Mutational analysis of a nanobody designed against a ketosteroid isomerase-like protein

The target is a ketosteroid isomerase-like protein from Actinomycetes.

Target sequence: MSNHTEFITRYSRFIESTMLDEEAFVAGLPDYITDESVLVEPESLFGRLVGFQGWKQWRQAAADMAVRTGVSFTSSGSEFFENGDTVLHTYDVEFSARENYPDGWRTSLVERYDFADGKIARLTEYYADTAAFLAFLA

Starting nanobody, numbered sequentially along the chain: EVQLVESGGGLVQPGRSLTLSCAASGSDFDDYYTGWYRQAPGKQRELVAAISNRKTIYADSVKGRFTISRDNAKNSIYLQMNSLRPEDTALYYCARIAFSFGGQSYWGQGTQVTVSS

Folding the sequences together gives this model.
């Protein structure tokens, strides 16, 4: 496991532990990003979010969705592909049941991490089917 | 291997109380949110309450009636359910839920709560 992969693991745990606690999220965020870091979501979602304010916006939306819907995520098949300061993290995600999806819904994601100076310079999320994801959450 | 085991479900009359318990093994609660979800017949599974080392969260439908608590020494969480209504009838699951796509969720097998006269 590389230094970048260990960083991604710590970042993921940080996200999970602070998702419902904005104060703790804001306090810890500088360990992982800078105010120049970019989070790139599909354009039909948030598109491009920048810096601490961008990550705060993302956290608020994700937390609101989780509380409102009760939807949860289970990931599997995690793999990492690293070349220099770029890491692709690929995995499958299973979402819990909703009204029109009584058995839940399964999809996959690719997250591209571009590192600079020991922190995330850019994190790009590629959804296998953004339209289906939006339909699932509607 | 994380295992979650629920207990305390049963048949109760409307207006009465019930306490659900969930014992965890294979991991401490740690920084993660652990909580209760429920699924009534013909409905989606929904969050009831969740607790971490810093916060508790409740669904609007149970606020003021249900209380979640955590006992780290026993590696357990509890759901105190007061003023039960027929609409609370459901299969209740204890779960440690991932909120990011890269996380991992663990679910118990569920315990049935039936509120009927």
């Amino acid at each position: 496991m590389s230094n970048h992969t260990e960083f991604i693991t710590r970042y993921s745990r940080f996200i999970e532990s602070t998702m419902l606690d904005e104060e703790a999220f804001v306090a810890g965020l500088p360990d992982y990003i800078t105010d120049e870091s970019v989070l790139v979501e599909p354009e039909s979602l948030f598109g491009r979010l920048v810096g601490f304010q961008g990550w705060k916006q993302w956290r608020q939306a994700a937390a609101d969705m989780a509380v409102r819907t009760g939807v949860s995520f289970t990931s599997s098949g995690s793999e990492f592909f690293e070349n220099g300061d770029t890491v692709l993290h690929t995995y499958d995600v299973e979402f819990s049941a909703r009204e029109n999806y009584p058995d839940g819904w399964r999809t996959s994601l690719v997250e591209r991490y571009d590192f600079a100076d020991g922190k995330i310079a850019r994190l790009t999320e590629y959804y296998a089917d953004t339209a289906a994801f939006l339909a699932f959450l509607a | 291997e994380v295992q979650l085991v629920e207990s305390g479900g049963g048949l109760v009359q409307p207006g009465r109380s019930l306490t659900l318990s969930c014992a965890a093994s294979g991991s401490d609660f740690d920084d993660y949110y652990t909580g209760w979800y429920r699924q009534a017949p013909g409905k989606q599974r929904e969050l009831v309450a969740a607790i971490s080392n810093r916060k508790t969260i409740y669904a609007d439908s149970v606020k003021g009636r249900f209380t979640i608590s955590r006992d780290n020494a026993k590696n357990s969480i509890y759901l105190q359910m007061n003023s039960l209504r027929p609409e609370d009838t459901a299969l209740y699951y204890c779960a440690r839920i991932a909120f990011s796509f890269g996380g991992q969720s663990y679910w118990g097998q569920g315990t049935q709560v039936t509120v009927s006269s």

All structures and binding effects described here are predicted by computation, not measured in the laboratory.

The first variant combines D31S and Y33L in CDR1 with K55V in CDR2. In the starting nanobody, Asp31 rests against target Ser17, Tyr33 lies against target Leu20 and hydrogen-bonds to its backbone, and Lys55 contacts target Asp21. The variant comes out behind in the prediction, so the starting design remains the incumbent. No reliable binding geometry emerges. Leucine cannot supply the tyrosine's side-chain hydrogen bond, and valine removes a positive charge beside an aspartate, so either change may contribute.

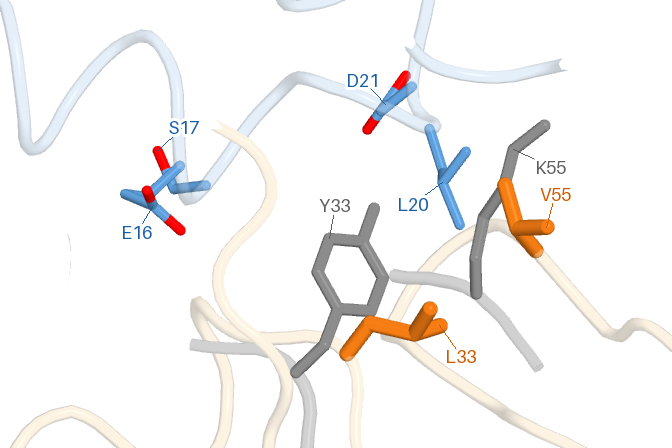
Y33L and K55V near target Ser17, Leu20 and Asp21, with old side chains in gray, new ones in orange and target residues in blue. Throughout, dashed lines are the polar contacts of just the one model drawn; the text counts only contacts that most of the models share.

A98G removes the methyl group with which CDR3 residue Ala98 touches target Phe73. Computed binding is essentially unchanged, and alanine is retained. Gly98 only grazes target Glu16, Ser72 and Phe73, while binder Phe101 loses contact with target Phe133. The methyl group appears to contribute little.

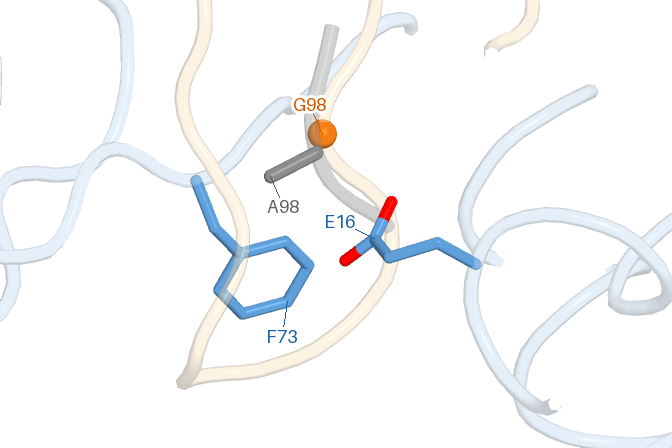
A98G beside target Glu16 and Phe73.

F99Y adds a hydroxyl to CDR3 residue Phe99, whose ring sits against target Met19, Leu20 and Ala66 and whose backbone hydrogen-bonds to target Glu16. The variant draws level with the incumbent in silico and is not adopted. Its placement is uncertain, but the result suggests that a similar aromatic ring is tolerated.

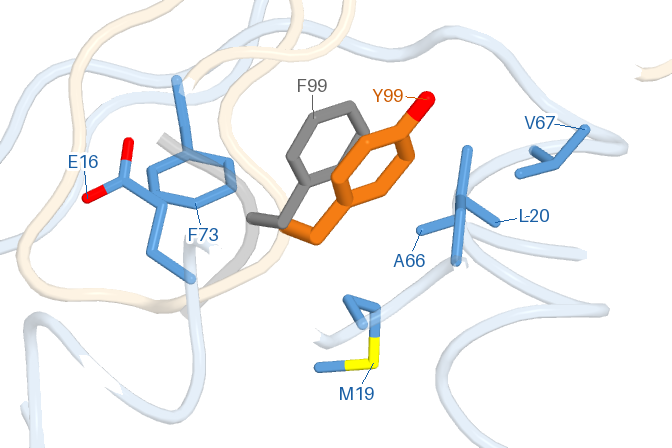
F99Y among target Glu16, Met19, Leu20 and Ala66.

The next variant carries Y33W, G102T and S105L. Binder Tyr33 engages target Leu20, while in CDR3 Gly102 brushes target Ser75 and Tyr91 and Ser105 hydrogen-bonds to the backbone of target Phe73. Together the mutations are predicted to impair binding, and they are dropped. The new contacts cannot be assigned with confidence. Loss of the Ser105 hydroxyl is one plausible cost, though it is not tested alone.

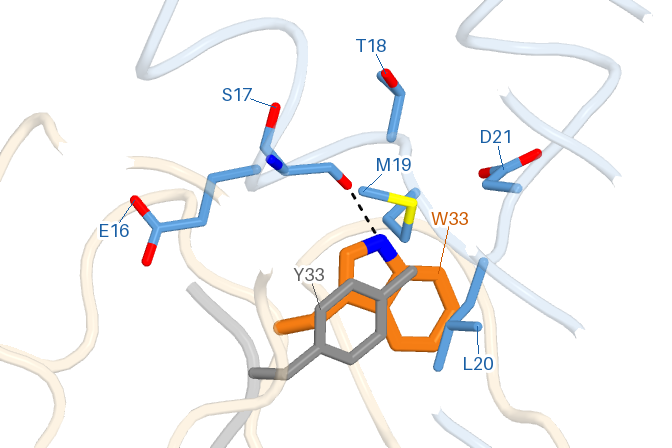
Y33W alongside the target segment from Glu16 to Asp21.

Y33L, F101W and S105Y again alter the binder's contacts with target Leu20 and Phe73, and also replace CDR3 residue Phe101. That ring occupies a hydrophobic pocket lined by target Phe73, Tyr91, Val93, Phe95, Leu109, Tyr127 and Phe133. Computed binding goes down, and the incumbent stays. Without a dependable model the cause is conjectural: tryptophan may be too large for the pocket, or the hydrogen bonds of binder Tyr33 and Ser105 may be missed.

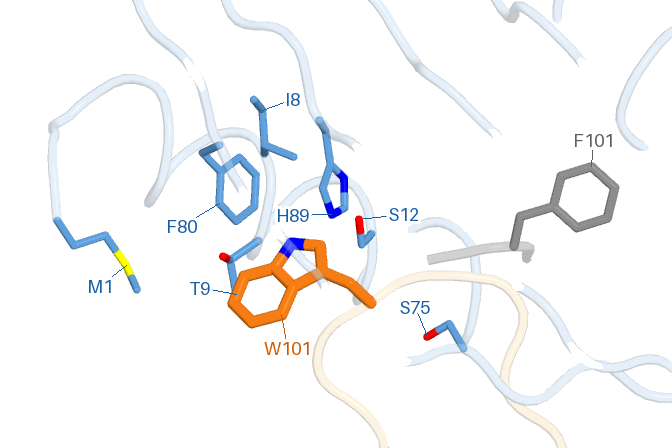
F101W, with the variant laid onto the earlier design's pose, near target Ile8, Ser12, Ser75 and His89.

R54S shortens a CDR2 arginine that makes only glancing contact with target Asp21 and Ala24. The prediction shows no appreciable change, and arginine is kept. The variant's pose is unresolved, but the outcome fits a peripheral role for Arg54 in this design.

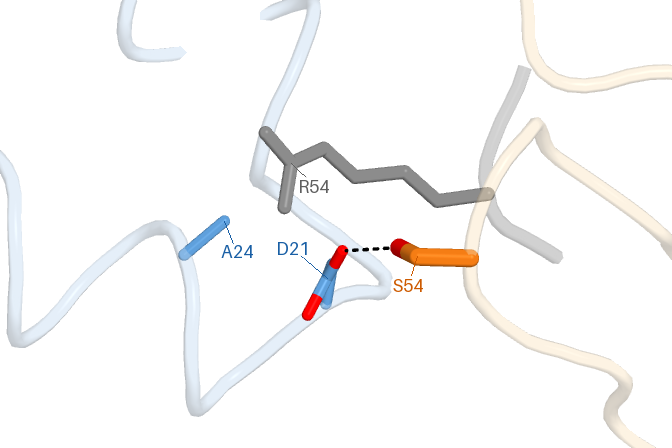
R54S near target Asp21 and Ala24.

D30Y, I97Q and F99S are introduced together. Asp30 in CDR1 forms a salt bridge with target Arg13, Ile97 in CDR3 lightly touches target Glu16 and Ser72, and Phe99 covers target Met19, Leu20 and Ala66. This variant underperforms in silico and is set aside. It yields no trustworthy geometry, although removing both a charge pair and a large nonpolar contact could account for the result.

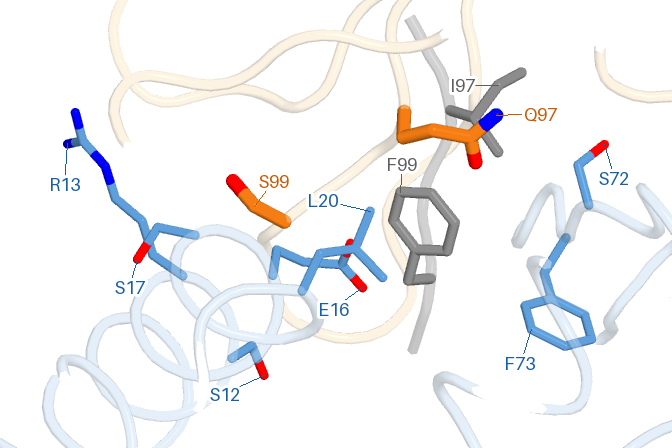
F99S and I97Q, superimposed on the earlier design's pose, with target Glu16, Leu20, Ser72 and Phe73.

G102S adds a small polar side chain where the binder's glycine skims target Ser75 and Tyr91. The mutation is predicted to stabilize the complex greatly, and the variant becomes the incumbent. Ser102 lies against Tyr91 and hydrogen-bonds to Ser75 through its own backbone, while binder Phe101 gives up its contact with target Val93. Serine probably fills a small gap beside the pocket, and it may also restrain a loop that glycine leaves flexible.

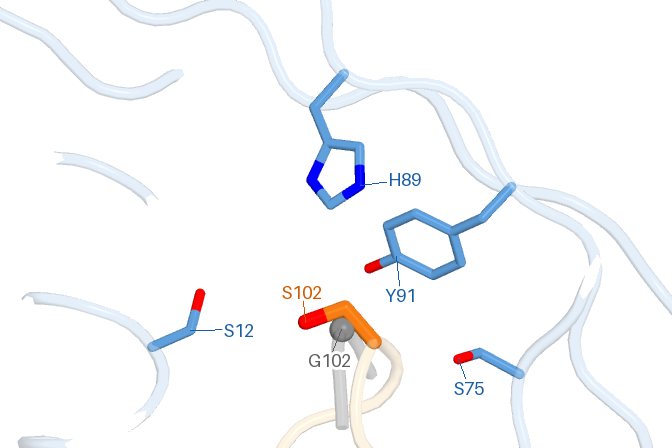
G102S among target Ser12, Ser75, His89 and Tyr91.

On this background, A98V, F101V and S102N change the binder residues that touch target Phe73, fill the pocket, and engage target Ser75 and Tyr91, respectively. The variant comes out far behind in the prediction and is discarded. Its contacts cannot be established. Valine at 101 may be too short to reach the pocket walls, but added bulk at 98 or 102 could also be responsible.

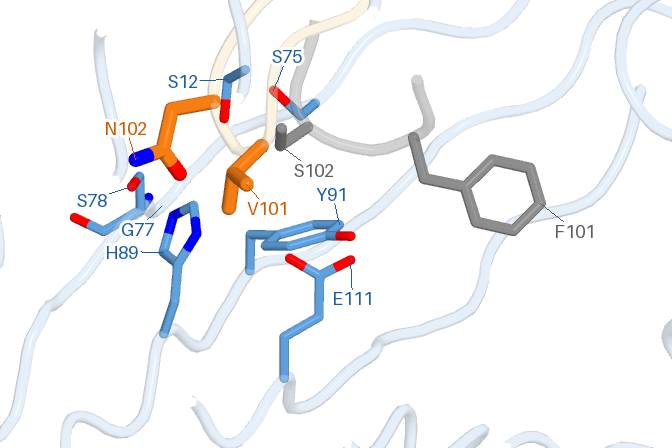
F101V and S102N, overlaid on the earlier design's pose, near target Ser75, His89, Tyr91 and Glu111.

I57L moves the branch point of a CDR2 side chain that rests on target Leu20. It is predicted to destabilize the complex, so isoleucine stays. Leu57 contacts target Val67 instead, and the salt bridge between binder Asp30 and target Arg13 disappears. Even this conservative exchange may shift how the nanobody sits on the target.

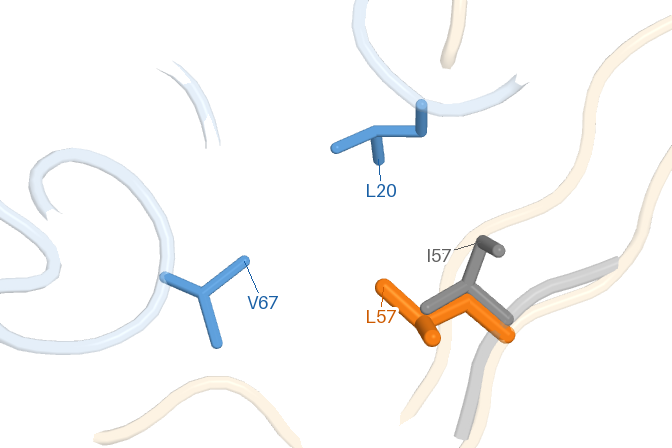
I57L with target Leu20 and Val67.

F99I puts a branched aliphatic side chain in place of the ring that covers target Met19, Leu20 and Ala66. Computed binding goes down sharply, and Phe99 is retained. No reliable pose is obtained. Since tyrosine is tolerated here, the patch seems to favor the shape of an aromatic ring over hydrophobicity alone.

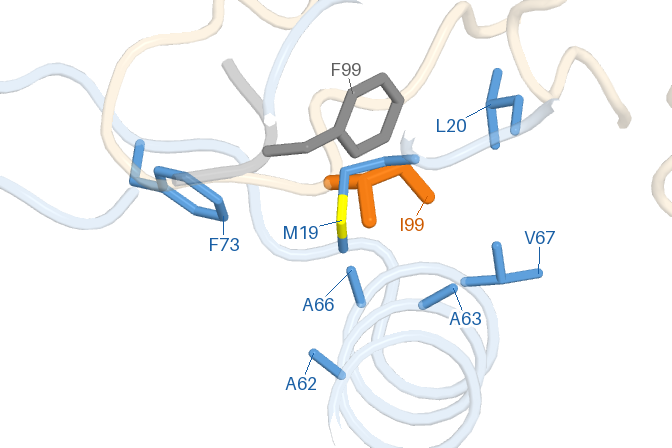
F99I among target Met19, Leu20, Ala66 and Phe73.

Another variant joins Y33W with S100T and F101L. In the incumbent, Tyr33 contacts target Ser17 and Leu20, Ser100 hydrogen-bonds to target Glu16 through both backbone and side chain, and Phe101 sits in the pocket. The variant outperforms the incumbent in silico by a wide margin and replaces it. Trp33 keeps the packing and adds a hydrogen bond to the backbone of Ser17. Thr100 preserves the bonds to Glu16 while also pressing against target Ile15 and Glu16, and Leu101 retains the pocket contacts except that with target Phe133. Extra packing without sacrificing hydrogen bonds is a likely explanation, but no single mutation can be credited. The result also shows that Y33W, earlier part of an unfavorable combination, can be accommodated.

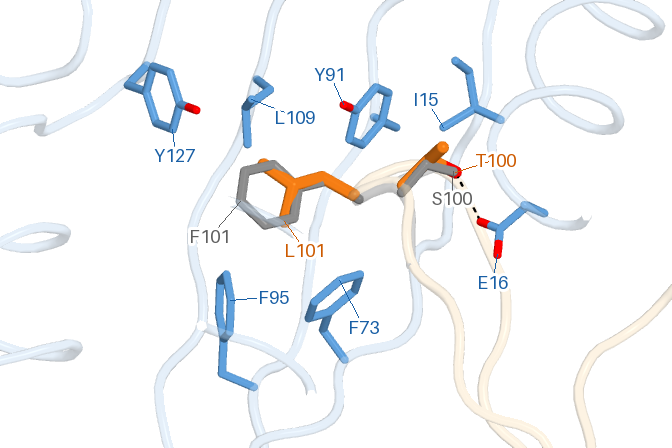
F101L and S100T with target Ile15, Glu16, Phe73, Tyr91, Phe95, Leu109 and Tyr127.

D31E lengthens binder Asp31, which now forms a salt bridge with target Arg13 and touches target Ser17. The mutation is predicted to impair binding and is not kept. Glu31 loses the salt bridge and scarcely reaches Ser17. The charge is the same, so the extra methylene probably carries the carboxylate out of position.

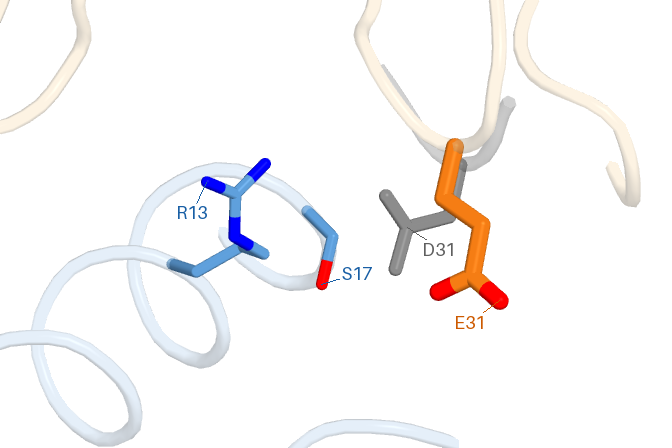
D31E beside target Arg13 and Ser17.

D31E is then combined with D30S and G103S. Binder Asp30 and Asp31 both pair with target Arg13, and the backbone of Gly103 in CDR3 hydrogen-bonds to the backbone and side chain of target Ser75. This variant comes out ahead in the prediction, and all three mutations are carried forward. Ser30 has no steady partner, Glu31 hydrogen-bonds to Arg13 through its backbone, and Ser103 keeps the backbone bond to the side chain of Ser75. In the binder's framework, Tyr37 gains a hydrogen bond to the backbone of target Ala66, and both Tyr37 and Arg45 settle against target Gly70. These contacts may outweigh the lost salt bridges. Because D31E alone is unfavorable, the gain presumably depends on D30S, G103S or the combination.

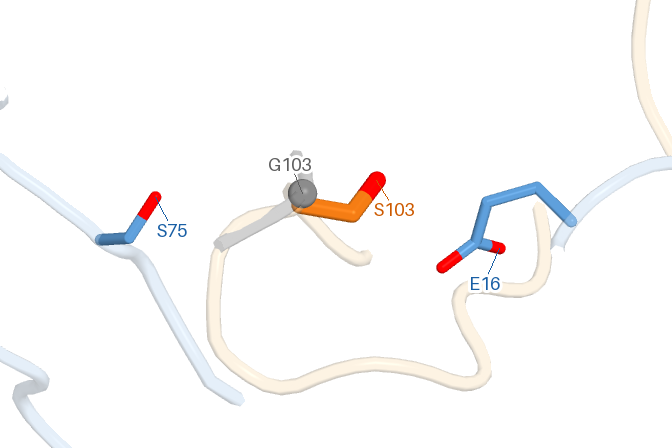
G103S with target Glu16 and Ser75.

F99M substitutes a flexible thioether for the binder ring that now contacts target Glu16, Met19, Leu20 and Ala66. The change is predicted to destabilize the complex severely, and the incumbent stands. Met99 retains the other contacts but misses Ala66. The binder's framework also loses the Tyr37 bond to Ala66, the Arg45 contact with target Gly70, and a backbone hydrogen bond between Leu47 and target Val67. A new salt bridge from binder Arg54 to target Glu23 and a hydrogen bond from binder Ser103 to target Glu16 evidently do not compensate. The ring may help seat the framework against this part of the target.

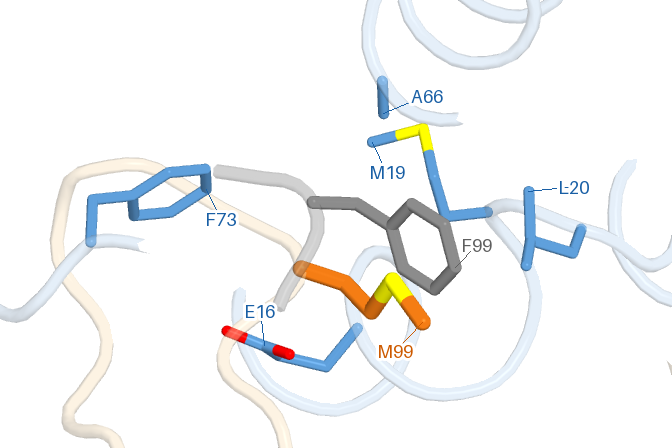
F99M among target Glu16, Met19, Leu20, Ala66 and Phe73.

R54S, L101F and S102R are tested together. In the incumbent, Arg54 forms a salt bridge with target Asp21, Leu101 touches target Phe73, Tyr91, Phe95, Leu109 and Phe133, and Ser102 engages target Ser75 and Tyr91. Computed binding goes down steeply, and none of the mutations is kept. Ser54 loses the salt bridge, and binder Thr100 trades its packing against target Glu16 for target Trp58. Yet Phe101 adds target Val93, and Arg102 gains a hydrogen bond to target Ser12, contact with target His89 and a salt bridge with target Glu111. The contacts do not readily explain so large a decline, although confining a long, charged arginine beside the pocket may be costly.

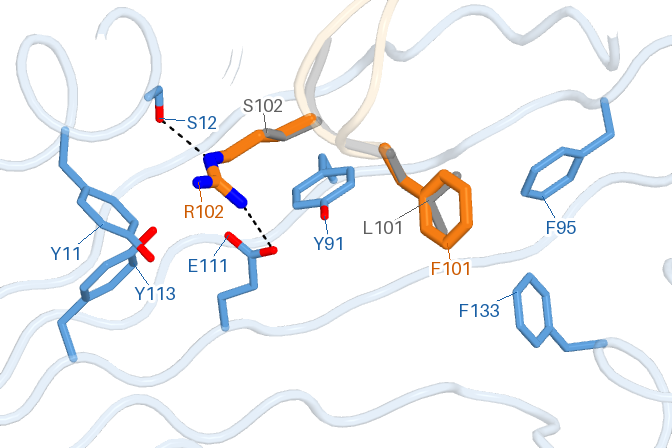
L101F and S102R with target Ser12, Tyr91, Phe95, Glu111 and Phe133.

L101F is also combined with S103R and S105R. Binder Leu101 fills the pocket, the Ser103 backbone bonds to target Ser75, and Ser105 uses both backbone and hydroxyl to bond to the backbone of target Phe73. The variant underperforms heavily in silico, leaving the incumbent in place. Its pose is too uncertain to interpret, but the bulky arginines may disrupt the close pairing of CDR3 with this target strand. A contribution from L101F cannot be excluded.

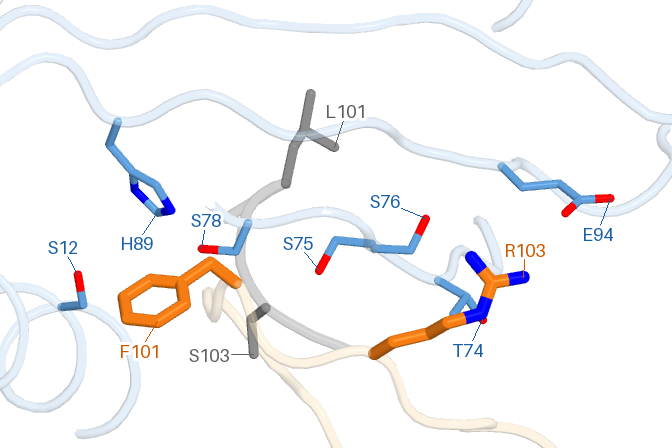
L101F and S103R, laid onto the earlier design's pose, near target Thr74, Ser75, Ser76 and His89.

The best design carries D30S, D31E, Y33W, S100T, F101L, G102S and G103S. It comes out far ahead of the starting nanobody in the prediction, and its interface is modelled with confidence.

Final sequence: EVQLVESGGGLVQPGRSLTLSCAASGSDFSEYWTGWYRQAPGKQRELVAAISNRKTIYADSVKGRFTISRDNAKNSIYLQMNSLRPEDTALYYCARIAFTLSSQSYWGQGTQVTVSS

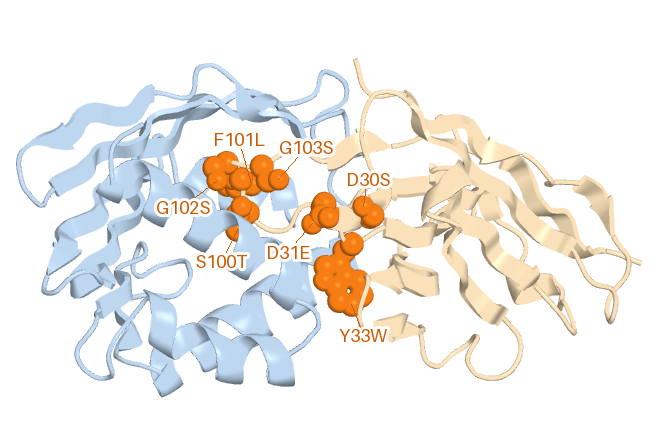
The whole final complex, with the target in pale blue, the binder in pale orange and side chains that differ from the start as orange spheres.

The predictions favor an interface carried mainly by CDR3. Binder position 99 suits an aromatic ring over target Met19, Leu20 and Ala66, and position 100 a small hydroxyl-bearing residue facing target Glu16. Position 101 suits a hydrophobic side chain in the pocket around target Phe73, Tyr91 and Phe95. Leucine serves there in the best design, though it is never compared with phenylalanine in isolation. Serine at 102 gives the clearest individual gain, and serines at 103 and 105 accompany it along the target strand from Phe73 to Ser75. Outside CDR3, the favored design places Trp33 against target Ser17 and Leu20, keeps Ile57, and brings framework Tyr37, Arg45, Leu47 and Trp107 onto the target stretch from Ala66 to Ser72. Salt bridges to target Arg13 appear dispensable when other contacts develop.

The predictions argue against isoleucine or methionine at 99 and leucine at 57. Less certainly, because the evidence comes from combined mutations, they also disfavor valine or tryptophan at 101 and side chains larger than serine at 102, 103 and 105.